Researcher: The target is a bacterial YbhB/YbcL family Raf kinase inhibitor-like protein.

Target sequence: MAGLNLGDLTVSSPAFEHGGRIPDEHTCEGEDVSPPLEWSAVPEGTRELVIICHDPDAPLTDGFTHWVAYGIAPDSGGIEEGGGPHTEGSNDFGSTGYGGPAPPPGHGTHHYYFHLYAIDAELGAGPGLSRDEVLERIDEHIIEQARVVGTYSR

Starting minibinder: RINLDDYSKEELKAGYFLIYMILMKNGEREKAEKLHEAWELYEEVGAFSGVENEEFVDEFREGYEEWLNQ

Backbone model:
Amino acid sequence: MAGLNLGDLTVSSPAFEHGGRIPDEHTCEGEDVSPPLEWSAVPEGTRELVIICHDPDAPLTDGFTHWVAYGIAPDSGGIEEGGGPHTEGSNDFGSTGYGGPAPPPGHGTHHYYFHLYAIDAELGAGPGLSRDEVLERIDEHIIEQARVVGTYSR
Amino acid sequence: RINLDDYSKEELKAGYFLIYMILMKNGEREKAEKLHEAWELYEEVGAFSGVENEEFVDEFREGYEEWLNQ
Repeated sequence: MAGLNLGDLTVSSPAFEHGGRIPDEHTCEGEDVSPPLEWSAVPEGTRELVIICHDPDAPLTDGFTHWVAYGIAPDSGGIEEGGGPHTEGSNDFGSTGYGGPAPPPGHGTHHYYFHLYAIDAELGAGPGLSRDEVLERIDEHIIEQARVVGTYSR
Repeated sequence: RINLDDYSKEELKAGYFLIYMILMKNGEREKAEKLHEAWELYEEVGAFSGVENEEFVDEFREGYEEWLNQ
């Protein structure tokens, strides 16, 4: 797989532990704002960071994409709750930006993968790229990737 | 109008999940709750024909038709 490596890039959230429940404020049960993320050990040569939040547990062939964010500065260190200077891509709600967990009751615990990609190029694209469009463009440019997983159920 | 009994459970579940998520995101919680109630009745009965609460079935059909036409 292109971009897989054994580096030290890490991503975490001050709002939830890896594998822990996403607080309601970052879901449809609350204010639905993007959670804060923090990262470290961004590899040398990185020109841009990309975040994709994706739920592979959705009963849809390609899962459900909650957030596509690109144009993130490699020396930023993190992104604050609901913020950050970056470009917003398309989510599967049919809008741009972050849309939090909104699973129907009784569908079990869903896993929300917040992927962070360090790439050696700049996308240079305006808003509205989908997950698949971003991944296709960055595939040959991924230096390193990391993830933190949140959970949610109703 | 479409006949929901012509669709597989997998097709209906995919549509239901997506429509529910979009309704919740758009702040249409009452519609999302009606859709969920229709889904629960479908899972209990195994079909929409003969389901006692026709209002819930009509809401599910309308939402699913909108999704299919997009």

Modeller: All structures and outcomes here are computed predictions, untested by experiment.

Researcher: The first step is Y20→L + H36→G. Binder Y20, on helix 1, lies against target P103, P104 and P105 and hydrogen-bonds to R154. Binder H36, on helix 2, touches target P105.

Modeller: Predicted affinity falls sharply, and the starting design stays. The variant cannot be placed reliably on the target. Losing both rings probably strips packing from the prolines, though neither mutation can be blamed individually.

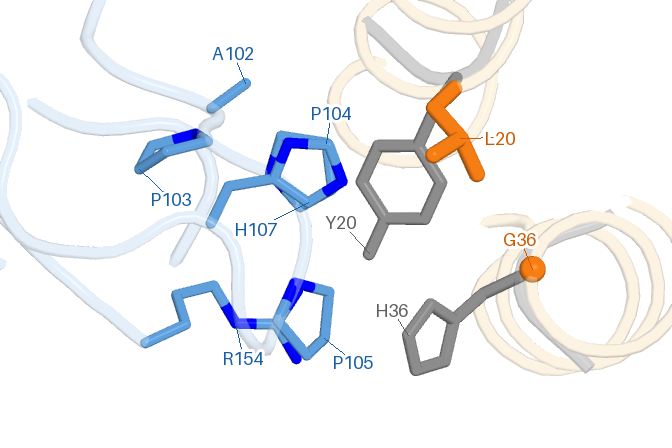
Y20→L + H36→G near target P103, P104, P105 and R154, with old side chains gray, new ones orange and target residues blue. Throughout, dashed lines are the polar contacts of just the one model drawn; the text counts only contacts that most of the models share.

Researcher: What about E59→V? This helix 3 glutamate has no lasting contact with the target.

Modeller: It is predicted to be helpful and is carried forward. Valine makes no lasting contact either, although binder K25 now touches target G99. The contacts don't clearly explain the gain.

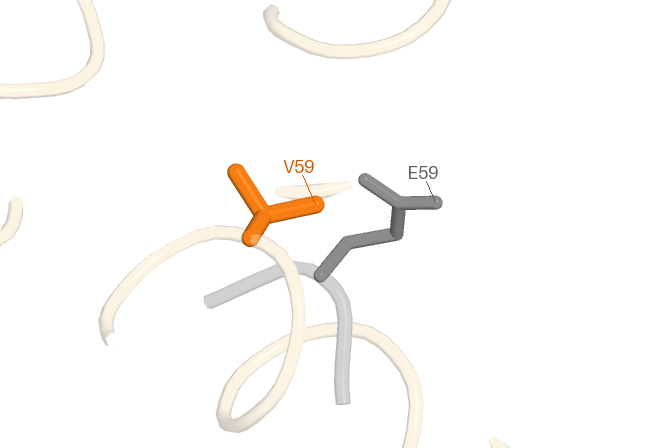
E59→V, with the old binder overlaid on the new pose and no target residue close enough to draw.

Researcher: And M21→A, where the helix 1 methionine rests on target F64 and A102?

Modeller: This is a better predicted binder and becomes the best design so far. Alanine touches target F64 and F93, and binder F17 now reaches that same F64. A smaller side chain may let the helix settle against these rings.

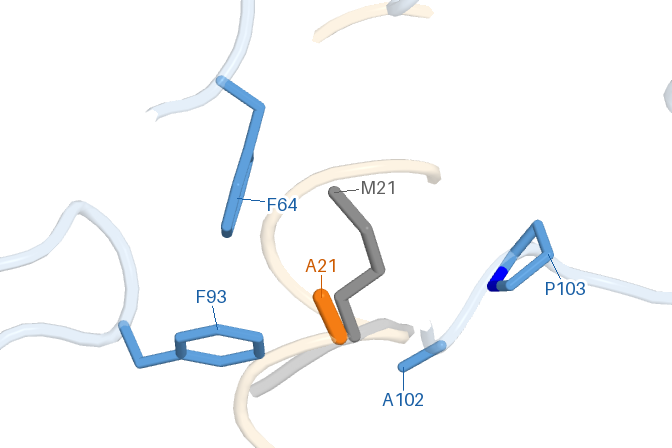
M21→A beside target F64, F93 and A102.

Researcher: Next is Y16→H + I22→H, on helix 1. The tyrosine contacts target P104 and H107, hydrogen-bonding to the latter, while the isoleucine touches target F93.

Modeller: The pair is expected to hurt and is dropped. Binder H16 keeps both neighbours without the hydrogen bond. Binder H22 retains target F93 and bonds to the D92 backbone. Elsewhere, binder H36 bonds to the target's P105 backbone, and binder K25 leaves target G99. The new bonds may not repay the loss of larger or greasier surfaces.

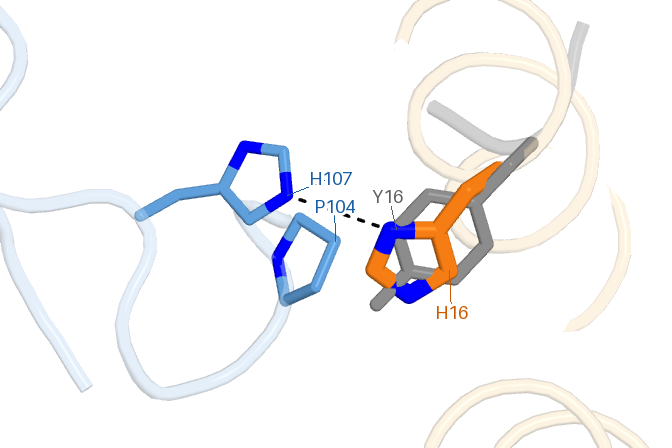
Y16→H beside target P104 and H107.

Researcher: How does A21→L fare, replacing the alanine against target F64 and F93?

Modeller: Predicted affinity falls, so alanine stays. Leucine adds target A102, but binder Y20 loses target P103. In this design, extra bulk may disturb neighbouring packing.

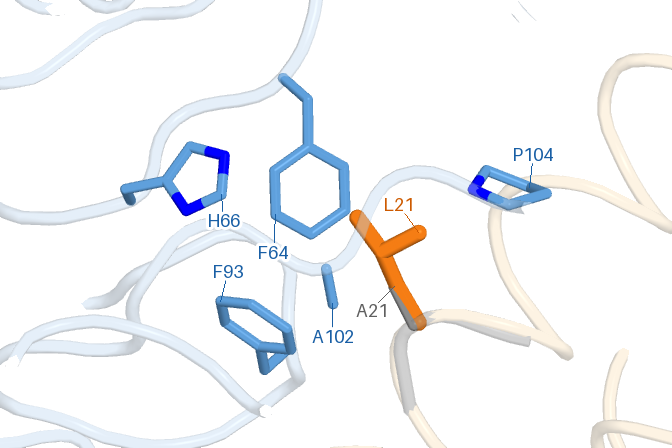
A21→L among target F64, H66, F93 and A102.

Researcher: What does H36→A do? The histidine leans on target P105.

Modeller: It is predicted to be harmful and is set aside. Alanine still touches that proline, while binder K25 loses target G99. A methyl group probably covers the proline less fully than a ring does.

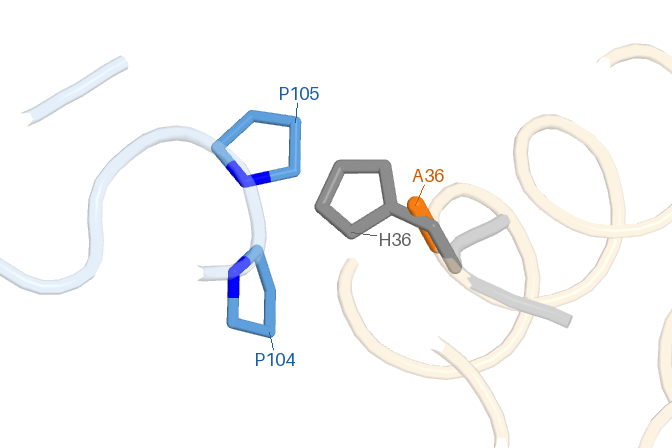
H36→A near target P104 and P105.

Researcher: Then A14→M, on helix 1, where alanine only grazes target P59 and L60?

Modeller: That gives a poorer predicted binder, so alanine remains. Methionine does rest against target L60, and the contacts leave the decline unexplained.

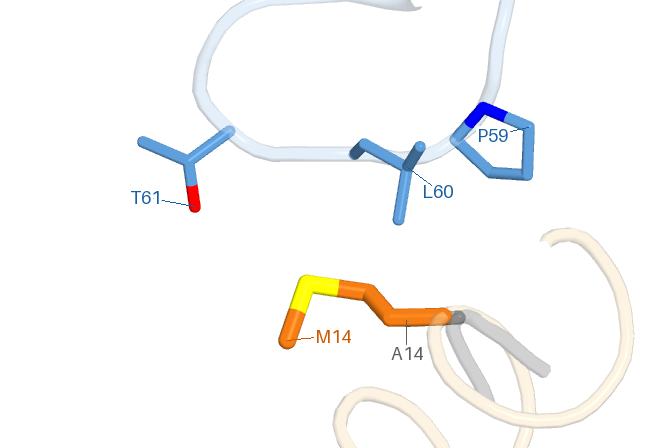
A14→M beside target P59, L60 and T61.

Researcher: Y16→S replaces the tyrosine that lies against target P104 and H107 and hydrogen-bonds to that histidine. What follows?

Modeller: A large fall in predicted affinity, so tyrosine stays. Serine has no stable target contact. Binder Y20 loses target P103 and P105, and binder K25 loses target G99, although binder H36 gains a hydrogen bond to the target's P105 backbone. The ring at 16 may help seat the whole helix.

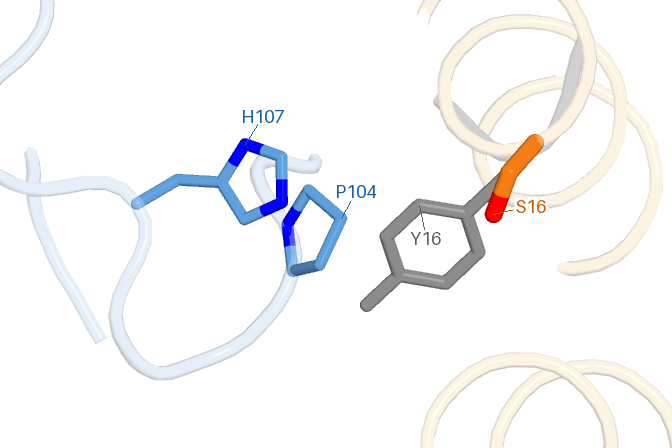
Y16→S near target P104 and H107.

Researcher: And W39→M? This helix 2 tryptophan just brushes target H107.

Modeller: It is expected to hurt badly and is not kept. Methionine makes no lasting contact, and binder K13, Y16 and L18 lose target P59, H107 and F64, respectively. Tryptophan may brace the binding helix, which would make it matter despite little direct contact.

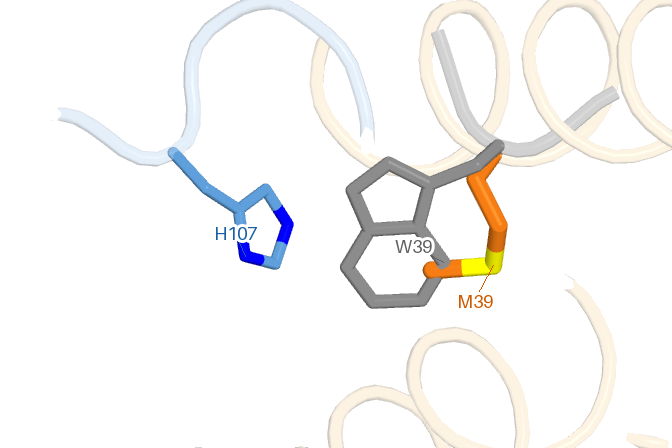
W39→M near target H107.

Researcher: What about L18→V + F56→A? The helix 1 leucine touches target F64, while the helix 3 phenylalanine has no persistent target contact.

Modeller: Predicted affinity rises, making this the best design so far. Valine meets both L60 and F64 on the target, and binder A56 stays out of contact. A compact, branched side chain may suit that hydrophobic patch, but either mutation could be responsible.

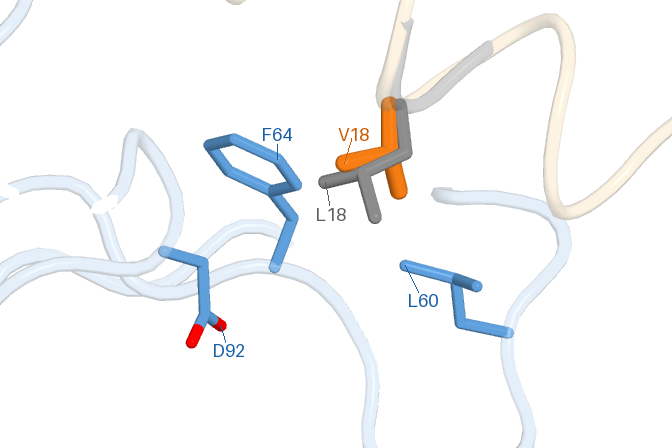
L18→V beside target L60, F64 and D92.

Researcher: Now K25→G, on helix 1. Lysine forms a salt bridge with target D32 and lies along F93 and G99.

Modeller: This is a far poorer predicted binder, so lysine is retained. Glycine holds none of those contacts. The cost probably reflects losing both charge pairing and hydrocarbon packing, and glycine may also loosen the helix.

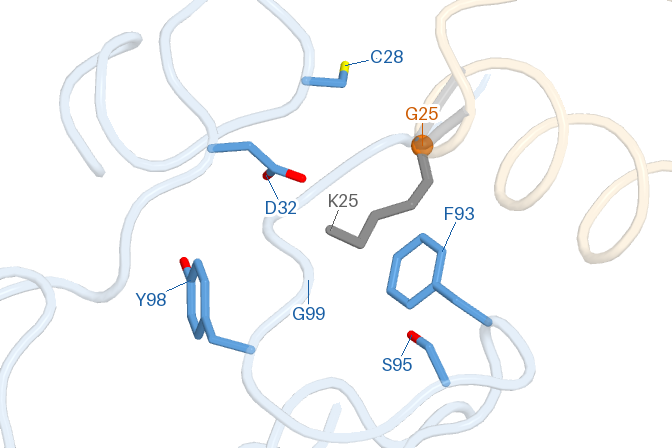
K25→G near target D32, F93 and G99.

Researcher: What does A21→L do with V18 and A56 in the binder? Alanine still touches target F64 and F93.

Modeller: Here it is predicted to be harmless but no improvement, so alanine stays. Leucine again adds target A102, this time without binder Y20 losing target P103. Tolerance for bulk here seems to depend on the rest of the binder.

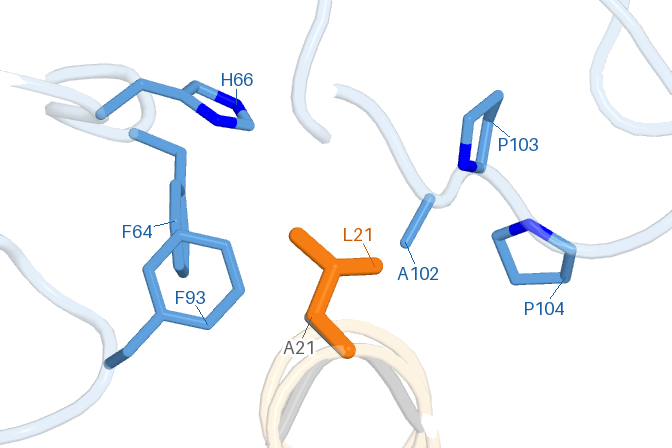
A21→L among target F64, F93, A102 and P103.

Researcher: And A21→G + R29→P? The alanine contacts target F64 and F93. Binder R29, on helix 2, forms a salt bridge with target E29 but sits near the like charge of target R154.

Modeller: Together they are expected to hurt, and neither is kept. Glycine only skims target F93 and A102, and proline has no lasting contact. Lost packing, the missing salt bridge or destabilised helices could each contribute.

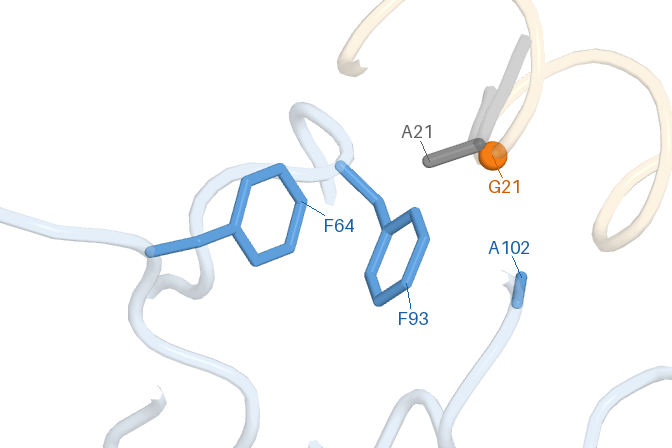
A21→G beside target F64, F93 and A102.

Researcher: How about V18→N + H36→I? Valine sits against target L60 and F64, and histidine against target P105.

Modeller: Predicted affinity falls steeply, and the pair is discarded. Asparagine keeps only target F64. Isoleucine still touches target P105, but binder Y20 loses it. Binder R29 moves away from target R154 and hydrogen-bonds to the target's C28 backbone. A polar amide on a hydrophobic patch is a plausible cost, though this step doesn't isolate it.

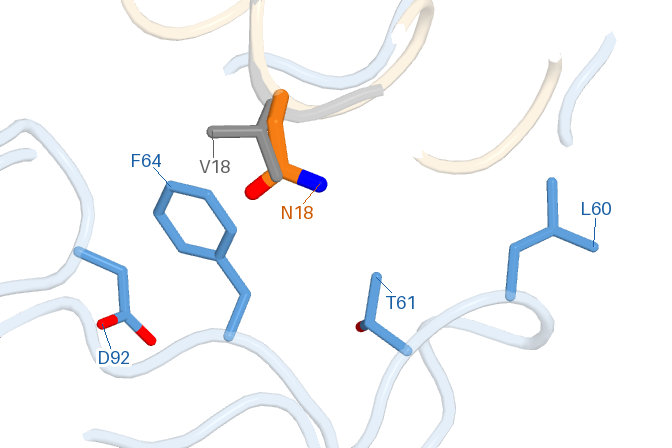
V18→N near target L60, T61, F64 and D92.

Researcher: Next, Y20→M + W39→N. Tyrosine spans target A102 through P105 and hydrogen-bonds to R154, while tryptophan lightly touches target H107.

Modeller: The combination is predicted to be harmful and is left behind. Methionine keeps only target P104, asparagine has no stable contact, and binder M24 now meets target R154. Reduced proline coverage, the lost hydrogen bond and weaker bracing may all play a part.

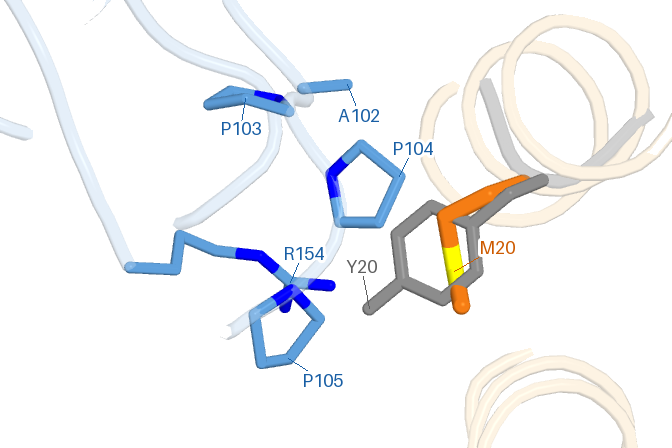
Y20→M beside target A102, P103, P104, P105 and R154.

Researcher: And F17→V? This helix 1 phenylalanine nestles among target A58, P59, F64, P104 and H110.

Modeller: The result is a poorer predicted binder, so phenylalanine stays. Valine reaches only target P59 and P104, and is probably too short to fill the pocket.

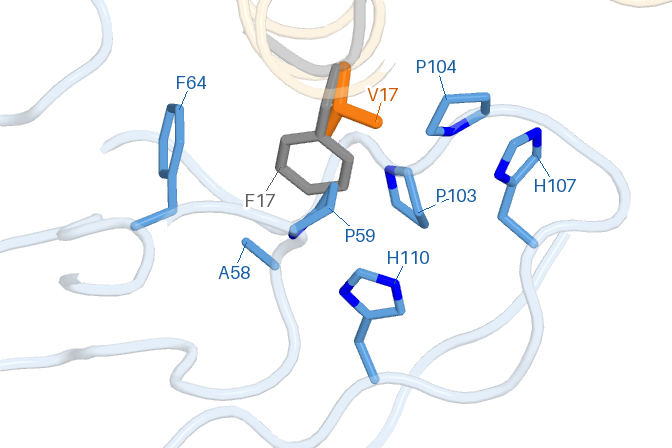
F17→V among target A58, P59, F64, P104 and H110.

Researcher: Which design is best overall?

Modeller: The one carrying L18→V + M21→A + F56→A + E59→V. It is a far better predicted binder than the start, with a confidently modelled interface.

Its sequence: RINLDDYSKEELKAGYFVIYAILMKNGEREKAEKLHEAWELYEEVGAFSGVENEEAVDVFREGYEEWLNQ

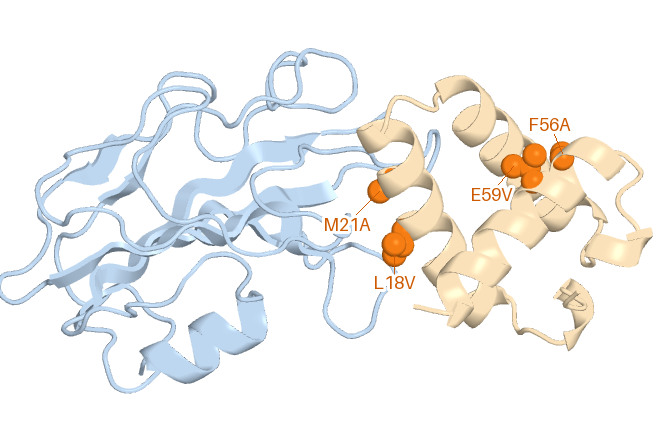
The whole final complex, with the target pale blue, the binder pale orange and side chains that differ from the start as orange spheres.

Researcher: What does this target want from a binder?

Modeller: The predictions favor a largely hydrophobic helix with aromatic rings against the target's proline-rich loops. Binder Y16 meets target P104 and H107, binder F17 fills the pocket around target P59 and F64, and binder Y20 covers target A102 through P105 while bonding to R154.

Beside these, they favor compact nonpolar side chains, binder V18 and A21, against target L60, F64 and F93, and a long positive one, binder K25, at target D32. On helix 2, they favor keeping H36 and W39. Binder R29 pairs with target E29, although its contribution, like that of V18, is never isolated. Away from the interface, they prefer valine to glutamate at binder position 59.

They argue against shrinking the interface aromatics, removing the lysine or putting methionine at binder position 14. Leucine at 21 is neutral at best. Asparagine at 18, glycine at 21 and proline at 29 also look unfavorable, though that evidence comes only from paired mutations.